Mutations of an antibody Fv against a lipoyl-binding domain

An arginine stood out at the site studied here, projecting from a strand with both hydrophobic and acidic residues nearby. It belonged to the target, a lipoyl-binding domain-containing protein from the Terrabacteria group, possibly represented by just one domain. All structures and effects on binding described here were predicted by computation, and none was measured.

Target sequence: MLYEVTMPKLGMTMEEGEIVEWHVQEGDYVREGDLVLTILTEKATVEIESPMSGRVVEIRVEAGEVVPIGEVVAVVDLDAPPPE

Starting Fv: VH: DVQLQESGPSLVKPSQTLSLTCSVTGDPITGVFWSWIRKFPGNRLEYMGYVSYSGSTYYNPSLKSRISITRDTSKNQYYLDLNSVTTEDTATYYCANSSFDYWGQGTLVTVSA VL: DIVLTQSPATLSVTPGNSVSLSCRASQSVSDNLHWYQQKSHESPRLLIKYTTYRESGIPSRFSGSGSGTDFTLSINSVETEDFGMYFCQQYGLRGTTFGGGTKLEIK

Co-folded model of the target and the binder:
Amino acid sequence: MLYEVTMPKLGMTMEEGEIVEWHVQEGDYVREGDLVLTILTEKATVEIESPMSGRVVEIRVEAGEVVPIGEVVAVVDLDAPPPE
Amino acid sequence: DVQLQESGPSLVKPSQTLSLTCSVTGDPITGVFWSWIRKFPGNRLEYMGYVSYSGSTYYNPSLKSRISITRDTSKNQYYLDLNSVTTEDTATYYCANSSFDYWGQGTLVTVSA
Amino acid sequence: DIVLTQSPATLSVTPGNSVSLSCRASQSVSDNLHWYQQKSHESPRLLIKYTTYRESGIPSRFSGSGSGTDFTLSINSVETEDFGMYFCQQYGLRGTTFGGGTKLEIK
């Protein structure tokens, strides 16, 4: 199962966010709770953790880009086995 | 189970558009991206691109603006259009899910005058 | 692009013997490497994903190993149904590439 990670809505008036930093790269395995990216909203920087375990198979948006809420920023393979 | 079947013309003339359909039947799978892959004479495989369940697309840069992958979710069909073909586009074309554990049977397309 | 070089191009084997097929990447792919079998007039069949994980229904005589740039598909005690083409793939949605293949044929 592939899961599309989107720019989250973190406030009632939020319409977009900036990718400040990716803490993972394509090919990395992430576990639930791992830090994945830092975003900037109008009011604050926010650290986003992975809600589930999987392998990052695609990062679609680079650091420094501003994207609207709901835009796909990454793809995770939830069926990928964890590394040993 | 999911079954994939490619359909379309087996012969296309140079400079025309190659258009193929992937028909998907069986139990629906959630979170699936649908890919097109082709195999050239001499057994070289090339990944062409995908369309996701949200409608997002990726195209192999080697195909540049010649490729379009679209969908009709009401028919559970996925489409490949490849413009301005040459004889070098002669290949067997496959559709597959993006985990590549389900493939169609493939359809040979020959580009010839 | 990441180039995958498979060797040998052709491997002749008597059924019952074991073989190893090589896939070398031009740069590290970590463990994001898959193996496929394709017999004549058939579609590719996924054998091994993420270097070592055998797909459901694949016989235990197939195994994968390696990391980084050097990968191996091993077939222990080759059976007559195993003859055909074998491809490696570096797996990524956006940058996925395939090796040129190894033909496994009867000696």

Binder residues are marked HC (heavy chain) or LC (light chain), and unmarked residues belong to the target. Numbering runs sequentially along each chain and follows no antibody scheme.

In the starting model, that arginine, Arg55, formed a salt bridge with LC Asp31 and a hydrogen bond with LC Asn32, while LC Tyr50 lay against it. LC Tyr91, LC Leu93 and HC Phe33 together covered a hydrophobic patch of Leu2, Val57 and Val75. HC Ser52, HC Tyr53 and HC Ser54 surrounded Glu4, and LC Arg94 rested on Glu58. Each candidate was compared with the baseline, the best design up to that point, which was initially the starting Fv.

(1) LC Y50D+Y53I was predicted to be strongly deleterious. In CDR-L2, LC Tyr50 had packed against Arg55, Ala80 and Pro81 and hydrogen-bonded to Asp77. LC Tyr53 had lain on Pro81 and bonded to the backbone of Pro82. The candidate could not be placed reliably on the target, so its contacts were unknown. Removing the rings probably cost packing against the proline-rich tail, and the new aspartate may have been repelled by Asp77, but the two mutations were not tested apart.

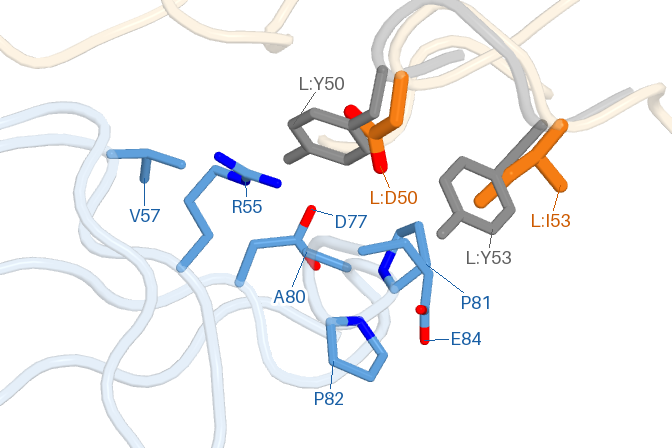
LC Y50D+Y53I is overlaid on the earlier pose near Arg55, Asp77, Pro81 and Pro82, with old side chains in gray, new ones in orange and target residues in blue. In every panel, a dashed line is a polar contact in that particular model; a bond that most other predictions lack is treated as absent in the text.

(2) HC S99T gave a predicted gain. The serine in CDR-H3 had made no consistent contact with the target, whereas the threonine packed against Leu2. Threonine keeps the hydroxyl and adds a methyl group, which plausibly reached the hydrophobic patch without demanding much room. This candidate became the baseline.

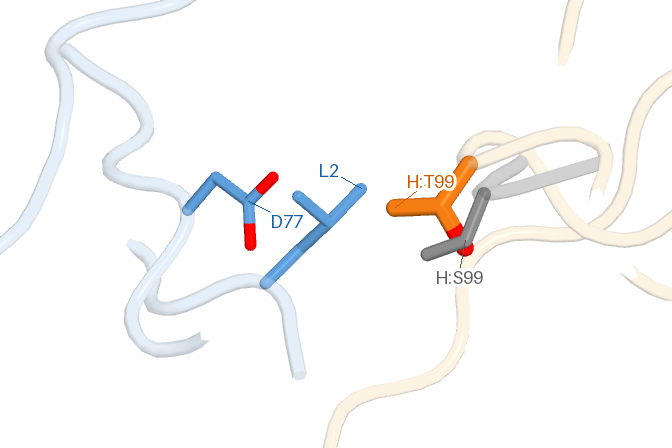
HC S99T is shown with Leu2 and Asp77.

(3) With HC F33M+Y53D, predicted binding was greatly reduced. HC Phe33 in CDR-H1 had spanned Leu2, Glu4 and Val75, but methionine reached only Val75. HC Tyr53 in CDR-H2 had packed on Glu4 and bonded to its backbone, and aspartate kept no steady contact. A flexible chain probably covered the patch less well than a flat ring, and a carboxylate is a poor neighbour for glutamate. Either change could have driven the loss.

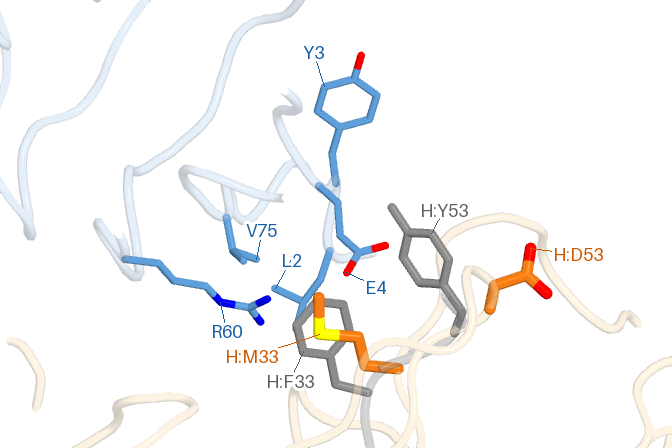
HC F33M+Y53D is shown with Leu2, Glu4 and Val75.

(4) HC S56L + LC N32F was superior by the score. HC Ser56 in CDR-H2 had only grazed Glu4, Arg60 and Val72, whereas leucine packed on Arg60 and Val72. In CDR-L1, LC Phe32 exchanged the asparagine's hydrogen bond to Arg55 for packing against Gly27, Arg55 and Val57. Elsewhere, LC Lys49 gained a bond to the Asp79 backbone, and HC Tyr50 lost its contacts with Glu58 and Arg60. Arginine offers a flat face and an aliphatic stem, so nonpolar cover may have outweighed the lost hydrogen bonds. Both mutations entered the baseline, their separate contributions unresolved.

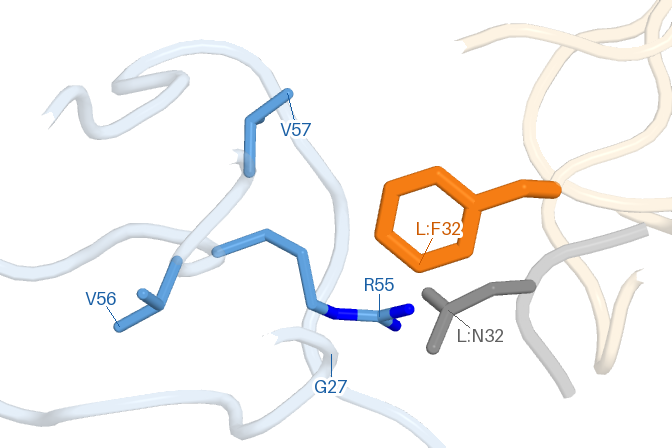
LC N32F is shown with Gly27, Arg55 and Val57.

(5) HC G31N+V32D produced a large predicted loss. In CDR-H1, HC Gly31 had lightly touched Leu2, and HC Val32 had made no steady contact. The asparagine only brushed Met1, and the aspartate only brushed Met1 and Leu2. HC Tyr50 and HC Tyr53 regained contacts with Arg60 and Glu4, respectively. However, LC Leu93 lost its packing on Glu58, and LC Arg94 lost a salt bridge to Glu26 and a bond to the Ile59 backbone. Replacing glycine may have restricted the loop and shifted the Fv, although neither mutation was isolated.

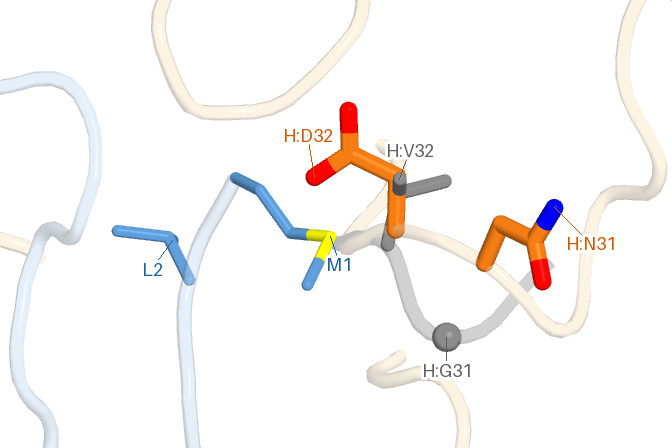
HC G31N+V32D is shown with Met1 and Leu2, the earlier binder being overlaid on the new pose.

(6) HC V32D+Y58R was far inferior by the score. Neither original residue had steadily touched the target, and the aspartate did not do so here. HC Arg58 in CDR-H2 packed on Glu58 and formed a salt bridge with it, but also approached the like-charged Arg60. HC Tyr50 and HC Tyr53 gained hydrogen bonds, while LC Tyr91 left Val57, LC Leu93 left Leu2 and LC Lys49 released Asp79. The new ion pair apparently did not offset the repulsion and lost hydrophobic packing.

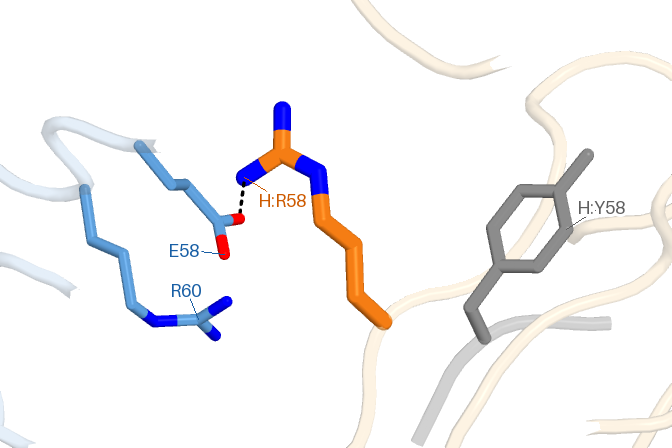
HC Y58R is shown with Glu58 and Arg60.

(7) LC R94G sharply reduced predicted binding. In the baseline, this CDR-L3 arginine bridged Glu26 and Glu58, packed on Glu58 and bonded to the Ile59 backbone. With glycine, no dependable pose emerged. As the only change, the mutation suggested that a long, positive side chain anchored the Fv between these glutamates, though added loop flexibility may also have mattered.

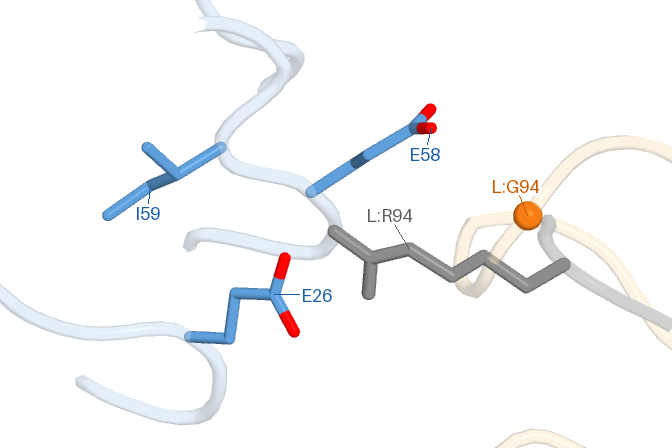
LC R94G is shown with Glu26, Glu58 and Ile59.

(8) HC Y58R on its own was predicted to be highly deleterious. The tyrosine had no persistent target contact, and the arginine variant gave no trustworthy complex, so lost contacts could not explain the result directly. The closeness to Arg60 seen in candidate 6 pointed to charge repulsion as one possible cause.

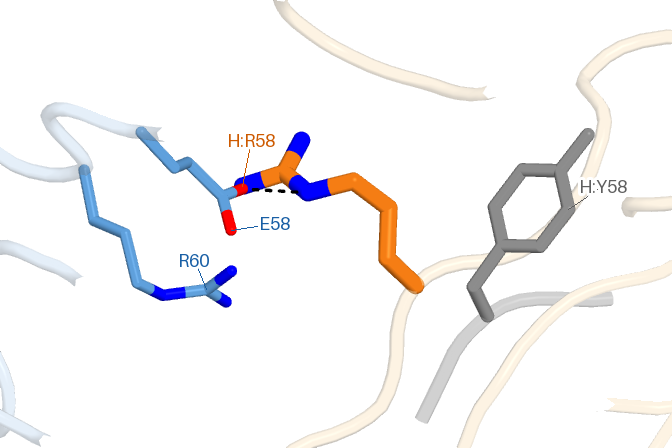
HC Y58R is shown beside Glu58 and Arg60.

(9) A large predicted loss also followed HC G31N+Y58R. The glycine had just touched Leu2 and the tyrosine had not engaged the target, while the placement of their replacements was uncertain. Because HC Y58R was already damaging alone, this candidate said little about the asparagine, beyond showing that it offered no rescue.

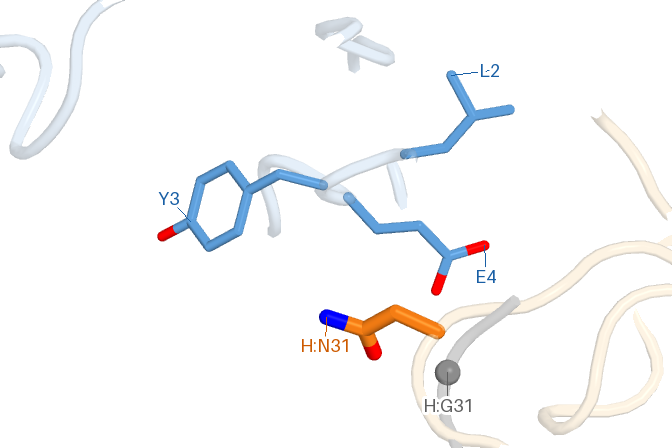
HC G31N is shown with Leu2, Tyr3 and Glu4.

(10) HC S52H ranked far below the baseline in predicted binding. Histidine kept the serine's hydrogen bond to Glu4 and added packing against it, but the neighbouring contacts changed. HC Ser54 lost its bond to Glu4, HC Phe33 left Glu4 and contacted Arg60, and HC Leu56 left Val72. The imidazole was probably too bulky for this part of CDR-H2, where a small hydroxyl had allowed several residues to share the glutamate.

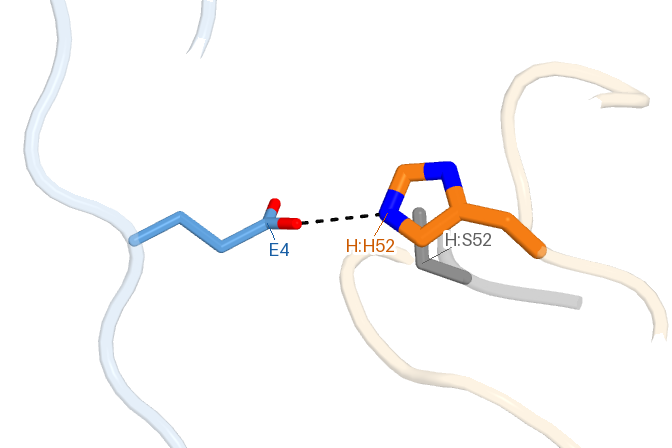
HC S52H is shown with Glu4.

(11) For HC G31K+T99I, predicted binding was much reduced. Both original residues had met Leu2, the glycine lightly and the threonine by packing, and the candidate yielded no credible pose. Lysine may have crowded CDR-H1, or isoleucine may have been too large or too nonpolar for CDR-H3. The pair could not distinguish these explanations.

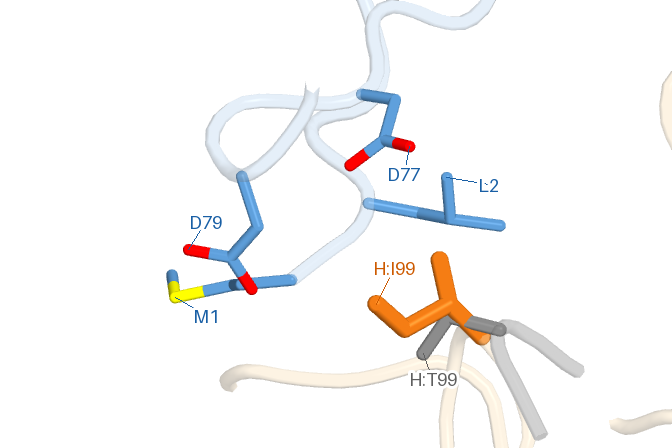
HC T99I is shown with Met1, Leu2, Asp77 and Asp79.

(12) HC T30S+V32D was predicted to be beneficial. HC position 30 made no steady contact as either threonine or serine. Unlike the valine, HC Asp32 packed on Met1 and hydrogen-bonded to the Leu2 backbone, an interaction suited to a carboxylate, which can accept a bond from an amide NH. HC Tyr53 recovered its contacts with Glu4, while HC Leu56 lost Val72. The same aspartate had not engaged firmly in candidates 5 and 6, so its fit seemed to depend on the accompanying mutations, and a role for the serine could not be excluded. Both were carried into the baseline.

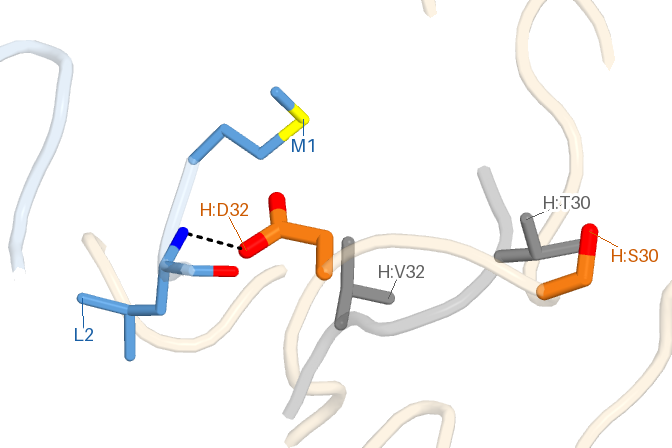
HC T30S+V32D is shown with Met1 and Leu2.

(13) LC R94D resulted in a severe predicted loss. The arginine had paired with Glu26 and Glu58, and the aspartate variant could not be positioned with confidence. Charge reversal would be expected to turn that attraction into repulsion. Since glycine had also fared badly, losing the arginine was probably enough to account for the damage.

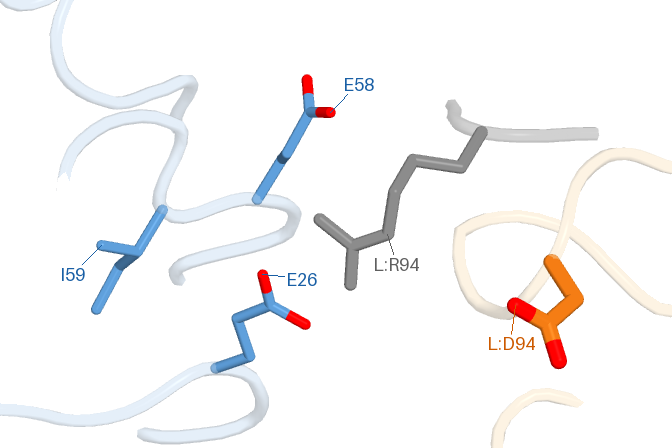
LC R94D is overlaid on the earlier pose with Glu26, Glu58 and Ile59.

(14) LC F32P was markedly inferior by the score. The phenylalanine had covered Gly27, Arg55 and Val57, whereas proline held no steady contact. HC Asp32 also lost Met1 and Leu2. Renewed contacts from HC Tyr50 and HC Leu56 did not compensate, nor did the separation of HC Asp101 from the like-charged Asp79. Proline probably lacked the reach of either phenylalanine or the original asparagine, and it may have distorted CDR-L1.

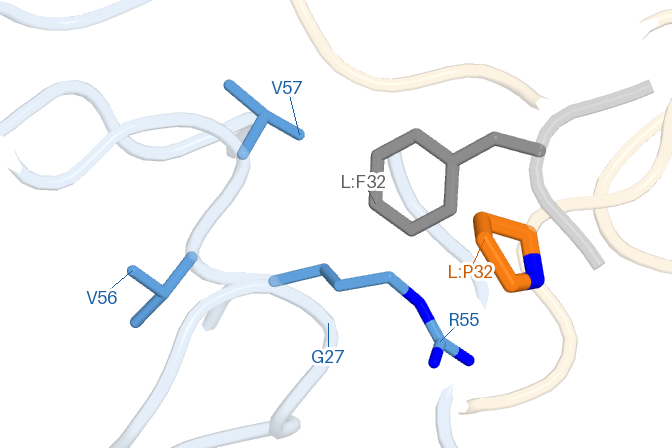
LC F32P is shown with Gly27, Arg55 and Val57.

(15) HC Y53A+Y58R was predicted to be very deleterious. Alanine only skimmed Glu4, where the tyrosine had supplied packing and a backbone hydrogen bond. HC Arg58, replacing a tyrosine without steady contacts, again paired with Glu58 close to Arg60. HC Ser54 gained a backbone bond to Glu4 and LC Leu93 reached Glu26, but LC Leu93 left Leu2 and Val57, and HC Leu56 left Arg60. The pattern resembled candidate 6, so the cost of the alanine itself remained uncertain.

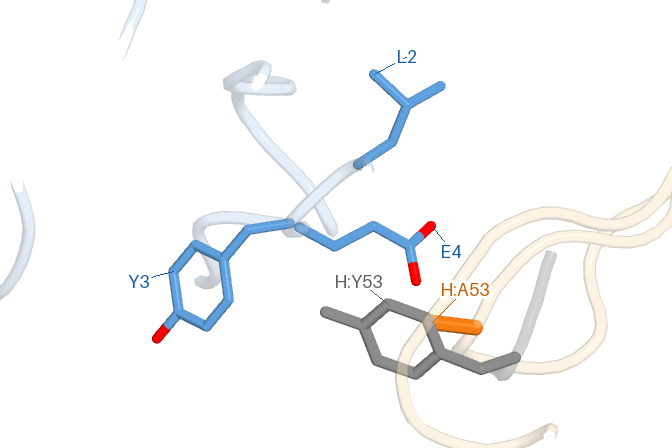
HC Y53A is shown with Leu2, Tyr3 and Glu4.

The best design overall was candidate 12, carrying HC T30S+V32D+S56L+S99T and LC N32F. Its interface was modelled with confidence, and its predicted binding was greatly improved over the start.

Final Fv: VH: DVQLQESGPSLVKPSQTLSLTCSVTGDPISGDFWSWIRKFPGNRLEYMGYVSYSGLTYYNPSLKSRISITRDTSKNQYYLDLNSVTTEDTATYYCANSTFDYWGQGTLVTVSA VL: DIVLTQSPATLSVTPGNSVSLSCRASQSVSDFLHWYQQKSHESPRLLIKYTTYRESGIPSRFSGSGSGTDFTLSINSVETEDFGMYFCQQYGLRGTTFGGGTKLEIK

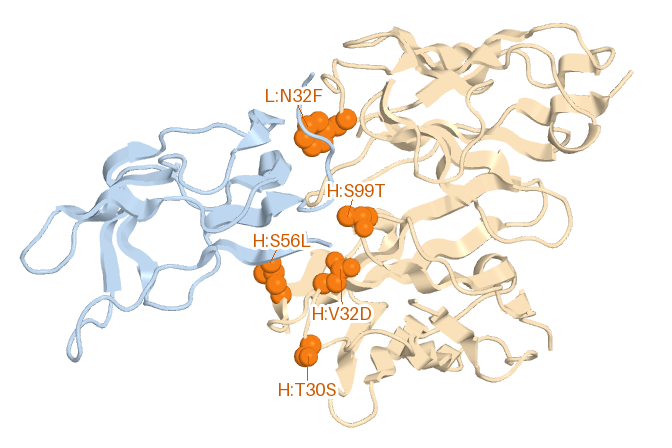
The final complex is shown with the target in pale blue, the binder in pale orange and side chains that differ from the start as orange spheres.

The predictions favored nonpolar cover of Leu2, Val57 and Val75, supplied by HC Phe33, LC Tyr91, LC Leu93 and the small HC Thr99. Around Arg55 and the nearby tail, they favored aromatic rings at LC positions 32, 50 and 53, with LC Asp31 retained as a salt-bridge partner. Glu26 and Glu58 were best met by the positive LC Arg94, and Glu4 by small hydroxyls at HC positions 52 and 54 beside HC Tyr53. At the edges, the best design used HC Leu56 against Arg60 and HC Asp32 against the N-terminal backbone, although each arrived with another mutation.

Single mutations argued against arginine at HC position 58, histidine at HC position 52, proline at LC position 32 and removal of LC Arg94. Less directly, paired mutations argued against replacing HC Gly31 or the interface aromatics, especially with aspartate near the target's acidic residues. Overall, the predictions favored added packing that preserved the hydrophobic patch over new polar contacts that displaced it.